Tuning a nanobody against an ester cyclase

The target is an ester cyclase from the PVC group of bacteria, and the sequence used may be a single domain of it. The binder is a 122-residue nanobody, numbered sequentially along the chain rather than by an antibody scheme.

Target sequence: MSEANKALVRRYYAEAMGDLSGIGQLVTNTFVDHHMPPDLPPGPEGVRRFFKDVLGGIFSGLKIEIEFMLAEGDKVDCHFVVTVKHIGDFGDIKARGNVIHLPAISTFRIENGKLAEAWEIYDKDSLLQQMRA

Starting nanobody: QVQLQESGGGLVQAGGSLRLSCAVSGSILGLYIMDWYRQAPGKQRELVASLLFGDLADYADSVKGRFTITRDNAKNTVYLQMNSLKPEDTAVYYCHAKEIRGPGKPTSEDYWGQGTQVTVSS

Backbone model:
């Protein structure tokens, strides 16, 4: 159970780094990430729009390297590093192609063998500092 | 179509506080970048605060620590809390938004409010 749940999270991030064509097998139709824009549809379509359109407007070259995972019950906690290139302007921060390395933590709730819910934490000040560098 | 309407401006003494509001017609939920700009007489419009995804805020150095941008999705409103106001903060303040819409085709449209005057007396 724990290893199957961890494998779901690995596949989710592999899809995020790819074309997301397989995401419908990994997330429930009601999947919500509480730190994605709330106007995104639930489920696979919301995940696709987030990675392709929302993040893709500001960052490119998404790479996710999982450091470790902890699993208990229906939850998986995933510690990872995001690497992206800054390509879209944000406020007065002009994109200069900076490569950003950002440690992050996600927690997923699994329901019936699929990801149902997620939470995210990362260091916002570090992200802004690297975008400005 | 999105329309932005600022309010909350006015005259305040130095050291005082104001909260600006930006009401969004329709839904705020498609507006991933929300900003406040200001323009003093004879100056170029300058960015004051930016809010990405409703979560990541960045500020001009001149206002950092004094101003806070937030949004309330339920009220379709973006706020700028301005504390420790200085005469140099006197300007017309504009709400600005960028929208990303549509499946597979992000559209980056700029929306601007009409502005609200803030005057800080010494």
């Amino acid at each position: 159970m724990s290893e199957a749940n961890k494998a779901l999270v690995r596949r989710y991030y592999a899809e995020a780094m790819g074309d997301l064509s397989g995401i419908g097998q990994l997330v429930t139709n009601t999947f919500v990430d509480h730190h994605m824009p709330p106007d995104l549809p639930p489920g696979p379509e919301g995940v696709r729009r987030f990675f392709k359109d929302v993040l893709g407007g500001i960052f490119s070259g998404l790479k996710i390297e999982i450091e470790f995972m902890l699993a208990e019950g229906d939850k998986v906690d995933c510690h990872f590093v995001v690497t992206v290139k800054h390509i879209g302007d944000f406020g007065d921060i002009k994109a200069r192609g900076n490569v950003i390395h950002l440690p992050a933590i996600s927690t997923f709730r699994i329901e019936n063998g699929k990801l149902a819910e997620a939470w995210e934490i990362y260091d916002k000040d570090s992200l802004l500092q690297q975008m400005r560098a | 179509q999105v329309q932005l309407q600022e309010s909350g401006g006015g005259l305040v003494q130095a050291g005082g506080s104001l909260r600006l509001s930006c009401a969004v017609s329709g839904s705020i939920l498609g507006l991933y970048i929300m900003d406040w700009y200001r323009q003093a007489p004879g100056k170029q419009r300058e960015l004051v605060a930016s809010l990405l995804f409703g979560d990541l805020a960045d500020y001009a150095d001149s206002v950092k620590g004094r101003f806070t941008i937030t949004r309330d999705n339920a009220k379709n409103t973006v706020y700028l809390q301005m504390n420790s106001l200085k005469p140099e903060d006197t300007a017309v303040y504009y709400c600005h938004a960028k929208e990303i819409r549509g499946p597979g085709k992000p559209t980056s449209e700029d929306y601007w409010g009409q502005g609200t005057q803030v005057t800080v007396s010494s």

The site combines loops and helices. On the target, one loop carries Pro37 and Asp39 and another carries Phe90, Gly91 and Asp92, while helices supply Val54, Lys124, Leu128 and Arg132. The starting nanobody meets this surface through CDR1, CDR2 and framework Leu47. All structures and binding outcomes here are computational estimates, and none has been measured. Each candidate is built from and compared with the working design, the best one so far.

1. G30L+S50H+D55W is predicted to be damaging. In the starting design, CDR2 Asp55 forms a salt bridge and a backbone hydrogen bond with target Lys124, CDR2 Ser50 lies against target Phe90, and CDR1 Gly30 grazes target Asp39. The candidate cannot be placed reliably on the target. Tryptophan gives up the charge pairing and all three side chains grow, so either lost attraction or crowding could be responsible.

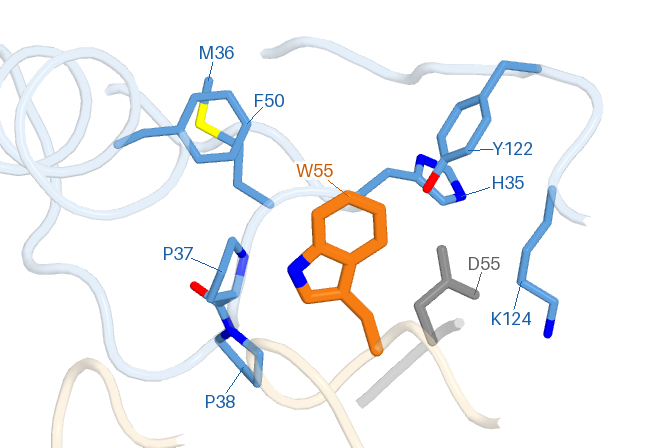
D55W near target His35, Met36, Pro37, Pro38 and Lys124, with the old side chain gray, the new one orange and target residues blue. Each close-up shows one of several predicted models, with close polar atoms joined by dashes; the text counts only contacts that most of the models share.

2. L29S+K105S+P106G is predicted to weaken binding. CDR1 residue 29 trades its contact with target Asp39 for a hydrogen bond to target Arg49, while binder Ile28 and Phe53 reach target Asp39 and Phe59, respectively. In CDR3, Ser105 loses the lysine's faint contact with target Asp53, and residue 106 stays unengaged. Removing a positive charge near that aspartate may cost something, but the contacts do not clearly explain the decline.

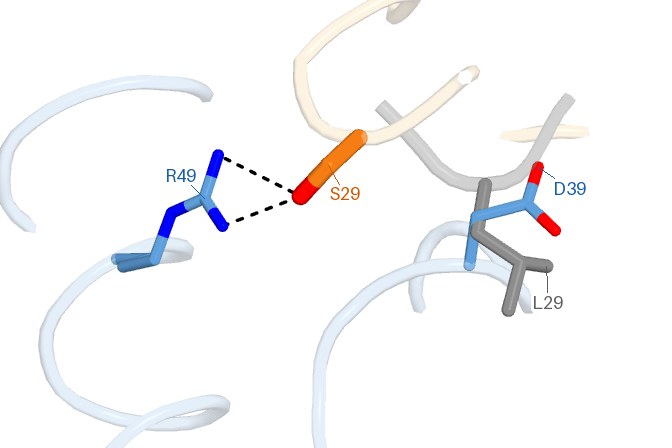
L29S with target Asp39 and Arg49, the old binder superimposed on the new pose.

3. With L29I+L56I+P106A, binding is predicted to weaken. CDR2 Leu56 normally nestles among target Phe90, Lys124 and Leu128, CDR1 Leu29 rests on target Asp39, and CDR3 Pro106 has no consistent partner. No dependable binding geometry emerges for the candidate. Isoleucine is just as hydrophobic as leucine but branches closer to the backbone, so shape may matter at one of these positions.

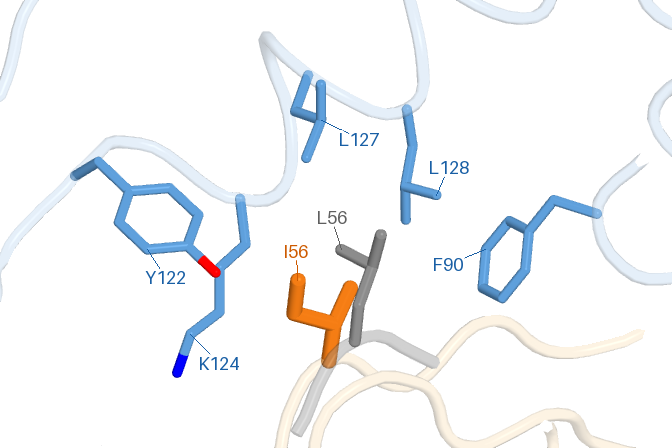
L56I with target Phe90, Tyr122, Lys124, Leu127 and Leu128.

4. G30L+D55N+G104I is predicted to be severely damaging. Asparagine keeps the size of binder Asp55 but cannot form its salt bridge to target Lys124. The other mutations add bulk at Gly30, on the fringe of target Asp39, and at CDR3 Gly104, which has no regular contact. The candidate's position is uncertain, and lost charge cannot be separated from lost glycine flexibility.

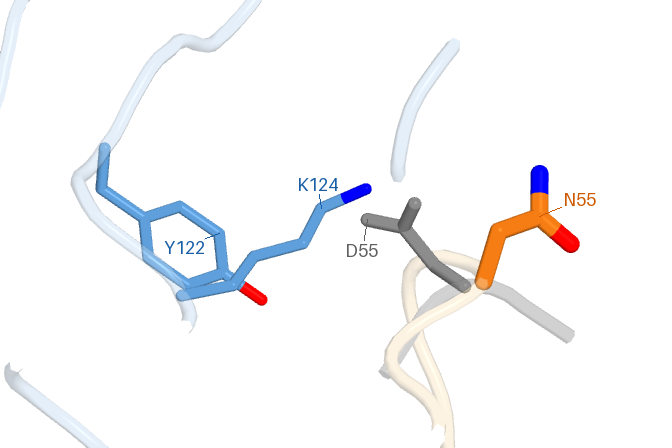
D55N with target Tyr122 and Lys124, the variant superimposed on the earlier design's pose.

5. For L52G+L56W+G102H, the prediction is much weaker binding. Both CDR2 leucines lie against target Phe90, and CDR3 Gly102 only brushes target Asp53. No trustworthy complex is obtained. Glycine strips away one hydrophobic contact, while tryptophan may be too large for the space between target Phe90, Lys124 and Leu128.

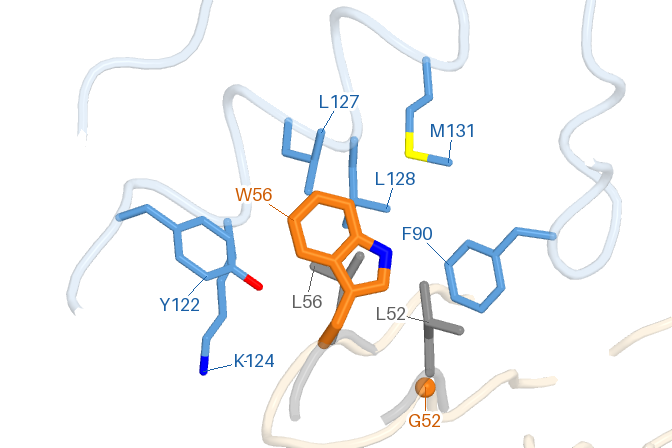
L56W and L52G with target Phe90, Lys124, Leu127, Leu128 and Met131, the variant overlaid on the earlier design's pose.

6. D55E+L56S+I100L is predicted to weaken binding sharply. Glutamate keeps the charge that pairs binder residue 55 with target Lys124, though on a longer arm. Serine removes most of Leu56's hydrophobic surface, and CDR3 Ile100 has only marginal contact with target Asp53 and Val54 to lose. The candidate finds no convincing placement. L56S is chemically the most drastic mutation, but it is not tested alone.

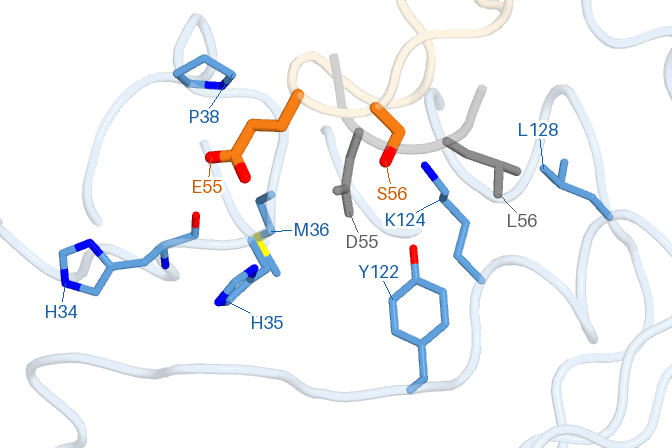
L56S and D55E with target His34, His35, Met36, Pro38, Tyr122, Lys124 and Leu128.

7. S50D is predicted to be highly damaging. Binder Ser50 sits against target Phe90, and with aspartate there the complex is no longer well defined. This single mutation suggests that a carboxylate is costly to bury beside the aromatic ring. Together with the histidine in candidate 1, it points to a small, neutral side chain here.

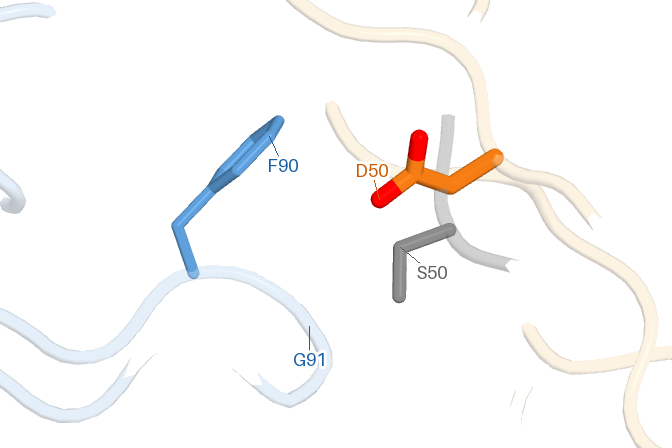
S50D with target Phe90 and Gly91.

8. G54P is predicted to be advantageous. CDR2 Gly54 has no lasting contact, whereas proline fits against target His35, Met36 and Pro37, and neighboring binder Phe53 now meets target Pro37 too. The ring supplies nonpolar surface and probably also stiffens CDR2 in a useful conformation. This candidate becomes the working design.

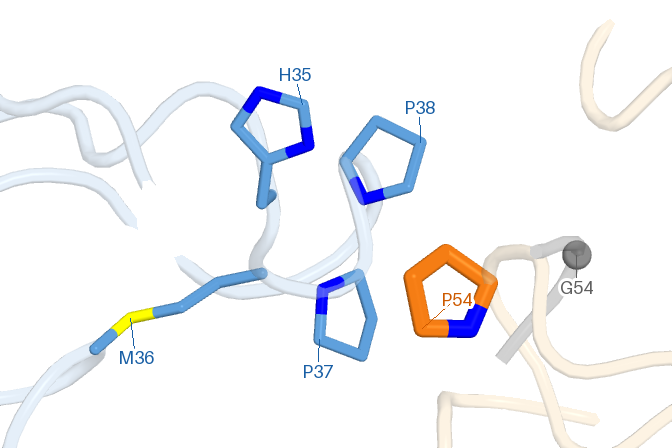
G54P with target His35, Met36, Pro37 and Pro38.

9. A large loss of binding is predicted for L29T+L52V+I100Y. In the working design, binder Leu52 touches target Ile58 and Phe90, binder Ile100 touches target Gly57 and Ile58, and binder Leu29 remains on target Asp39. The candidate has no reliable placement. Valine may be too short and tyrosine too bulky around target Ile58, though neither effect is isolated.

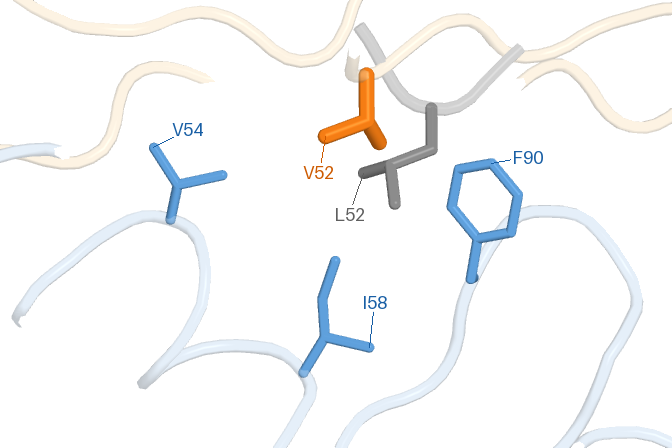
L52V with target Val54, Ile58 and Phe90.

10. F53N is predicted to weaken binding greatly. CDR2 Phe53 leans on target Pro37 and Pro38, and the asparagine variant cannot be positioned with any certainty. Proline rings offer a nonpolar surface and no hydrogen-bond donor, so a small polar amide is probably a poor partner for them.

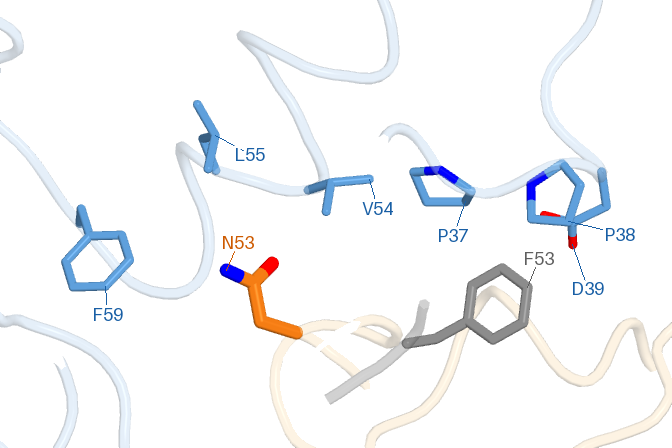
F53N with target Pro37, Pro38, Asp39, Val54, Leu55 and Phe59, the variant superimposed on the earlier design's pose.

11. D35R+L56V+R101N is predicted to be very damaging. Binder Leu56 now contacts target Phe90, Lys124, Leu127 and Leu128. CDR1 Asp35 only skims target Gly91, and CDR3 Arg101 only skims target Asp53, Gly56 and Gly57. No credible complex results. Valine could leave the hydrophobic niche underfilled, although both charge changes may also contribute.

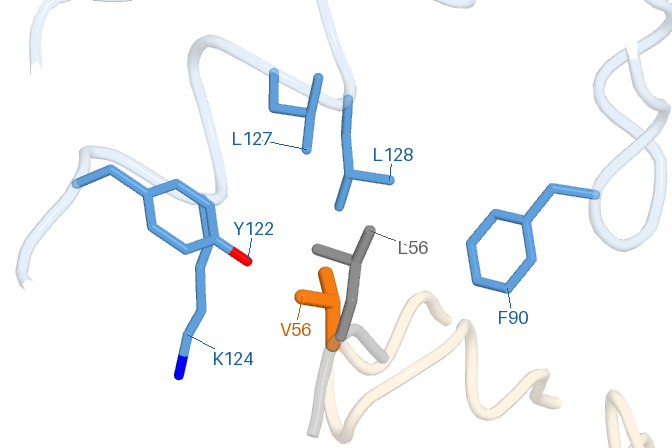
L56V with target Phe90, Tyr122, Lys124, Leu127 and Leu128, the variant overlaid on the earlier design's pose.

12. L29S+L31I+P106G is predicted to strengthen binding. Binder Ser29 hydrogen-bonds to target Asp39, a more natural partnership than leucine against a carboxylate. CDR1 Ile31 gives up the leucine's contact with target Val54, Gly106 remains unengaged, and framework Asn73 gains target Pro38. L29S and P106G also appear in candidate 2, so the different result may reflect L31I, the retained Lys105 or the Pro54 background. All three mutations enter the working design.

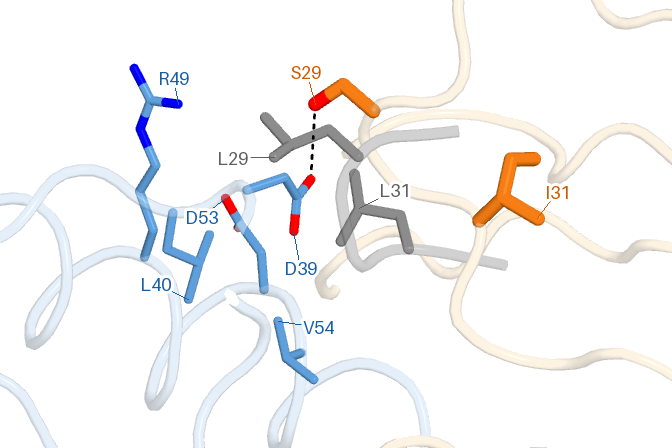
L29S and L31I with target Asp39, Leu40, Arg49, Asp53 and Val54.

13. With Y32N+I33D+L56I, binding is predicted to be far weaker. CDR1 Tyr32 covers target Pro37, Asp39 and Val54 and hydrogen-bonds to Asp39, while binder Ile33 and Leu56 both touch target Phe90. The candidate's placement is unresolved. It removes an aromatic ring, puts a charge beside target Phe90 and reshapes residue 56, and any of these could account for the result.

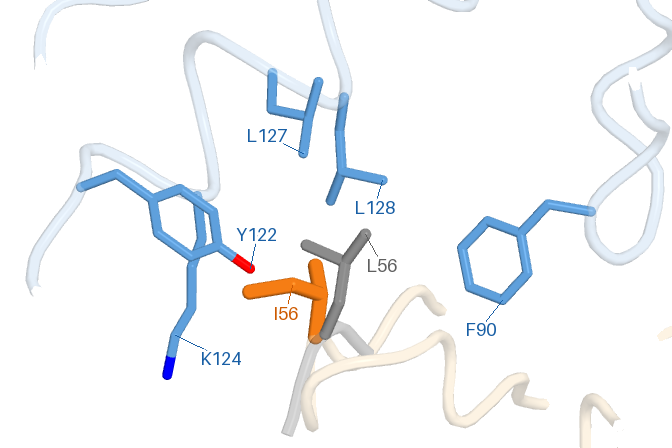
L56I with target Phe90, Tyr122, Lys124, Leu127 and Leu128, the variant superimposed on the earlier design's pose.

14. P54T is predicted to be damaging. Binder Pro54 rests on target His35, whereas threonine merely skirts His34, His35, Met36 and Pro38. Binder Phe53 shifts from target Met36 and Pro38 toward Val54, and binder Ser29 loses its hydrogen bond to target Asp39. Since proline outperforms both glycine and threonine, its ring probably helps hold the neighboring residues in place.

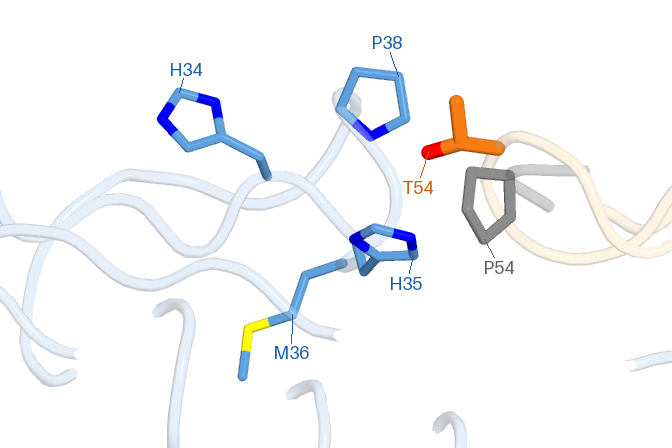
P54T with target His34, His35, Met36 and Pro38.

15. F53L is predicted to be tolerated, with essentially no change in binding. Leucine keeps target Pro37 but lets go of Met36 and Pro38. CDR1 rearranges: Ile31 gains target Pro37 and Leu40, Tyr32 leaves Pro37, and hydrogen bonds from Ser29 and Gly30 to target Asp39 give way to a backbone bond between Ser29 and target Arg49. Set beside F53N, this suggests that position 53 needs hydrophobicity more than aromaticity. The working design keeps Phe53.

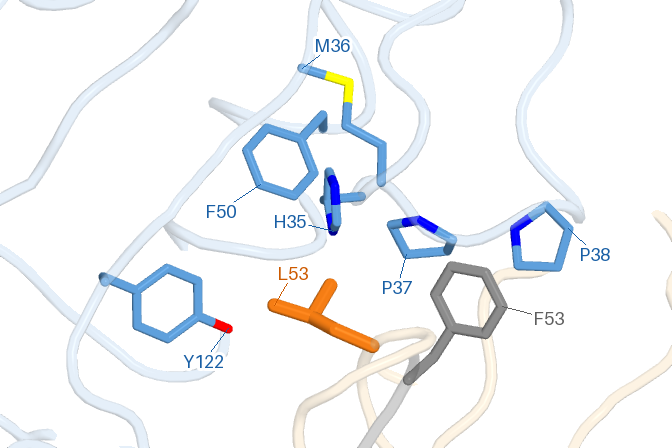
F53L with target His35, Met36, Pro37, Pro38, Phe50 and Tyr122.

16. D35Q+A57K+D58Y is predicted to weaken binding. CDR2 Asp58 touches target Leu128 and forms a salt bridge with Arg132, but sits close to the similarly charged target Asp92. Tyrosine instead lies along target Phe90, Gly91 and Asp92, hydrogen-bonding to Asp92 and Arg132. Binder Gln35 and Lys57 stay peripheral, and binder Phe53 gains target Phe50 and Val54. However, binder Ser29, Gly30 and Tyr32 lose their hydrogen bonds to target Asp39, which may outweigh the gains. The decline cannot be assigned to one mutation.

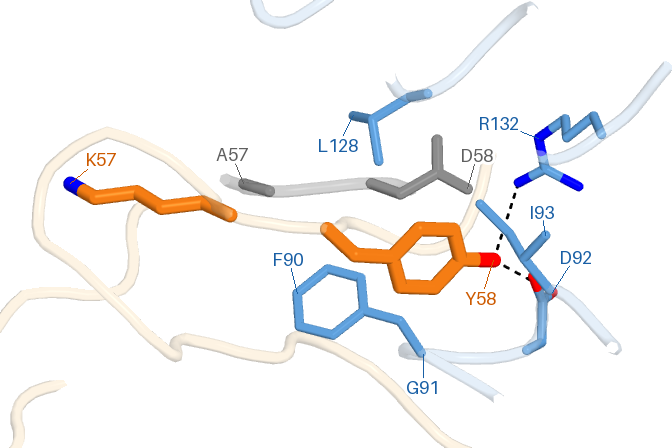
D58Y and A57K with target Phe90, Gly91, Asp92, Ile93, Leu128 and Arg132.

17. F53L+D58I+D110E is predicted to be advantageous. Binder Ile58 forgoes the salt bridge to target Arg132, escapes the repulsion from Asp92, and settles among target Phe90, Gly91, Ile93 and Leu128. Binder Leu53 holds target Pro37, Pro54 gains target Met36, and Ile31 gains target Asp39 and Leu40. Binder Ser29 and Gly30 lose their hydrogen bonds to target Asp39, and Tyr32 leaves target Pro37. F53L alone is neutral and CDR3 residue 110 has no persistent contact before or after, so D58I is the likeliest source of the gain, though it is not isolated. All three mutations are kept.

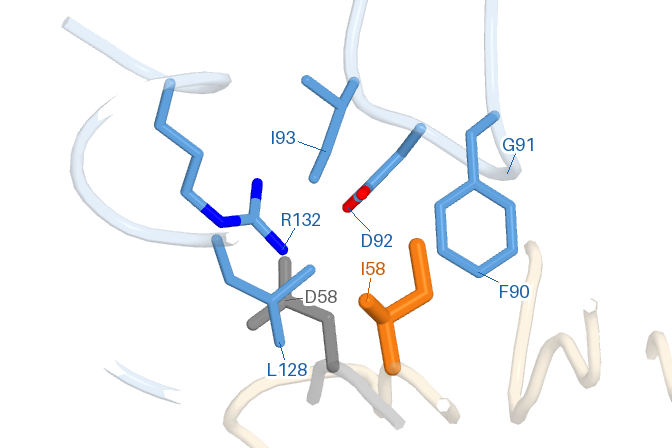
D58I with target Phe90, Gly91, Asp92, Ile93, Leu128 and Arg132.

Candidate 17 is the best design overall, carrying L29S+L31I+F53L+G54P+D58I+P106G+D110E. Its modelled interface is well defined, and it is predicted to bind far more strongly than the starting nanobody.

Final nanobody: QVQLQESGGGLVQAGGSLRLSCAVSGSISGIYIMDWYRQAPGKQRELVASLLLPDLAIYADSVKGRFTITRDNAKNTVYLQMNSLKPEDTAVYYCHAKEIRGPGKGTSEEYWGQGTQVTVSS

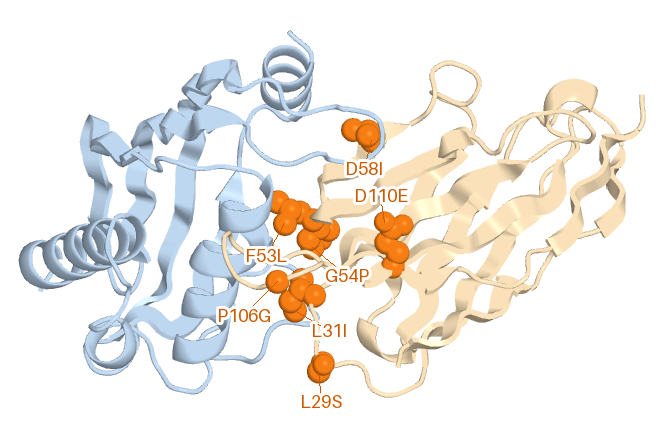
The final complex, with the target pale blue, the binder pale orange and side chains that differ from the start as orange spheres.

The predictions favor a binder that surrounds target Phe90 with uncharged, mostly aliphatic side chains: Ile33, Ser50, Leu52, Leu56 and Ile58. Isoleucine at binder position 58 also reaches target Ile93 and Leu128, and appears to suit that patch better than aspartate. Leu56 and its neighbor Asp55, which lies against target Lys124 and finally hydrogen-bonds to target His35, are best retained. Every candidate altering either fares worse, although always alongside other mutations.

Against the target loop from His35 to Pro38, the predictions favor proline at binder position 54 and a hydrophobic residue, leucine or phenylalanine, at 53. Binder Ile31 extends this contact to target Leu40 and Val54, and CDR3 Ile100 covers target Val54, Gly57 and Ile58. Polar contacts line the edge: binder Ser29 makes a backbone hydrogen bond with target Arg49, framework Arg71 pairs with target Asp39, and binder Lys105 pairs with target Asp53.

The clearest things to avoid, each predicted from a single mutation, are a negative charge at binder position 50, a small polar side chain at 53, and the loss of proline at 54. The grouped mutations also argue, less firmly, against shrinking Leu52 or reshaping Leu56.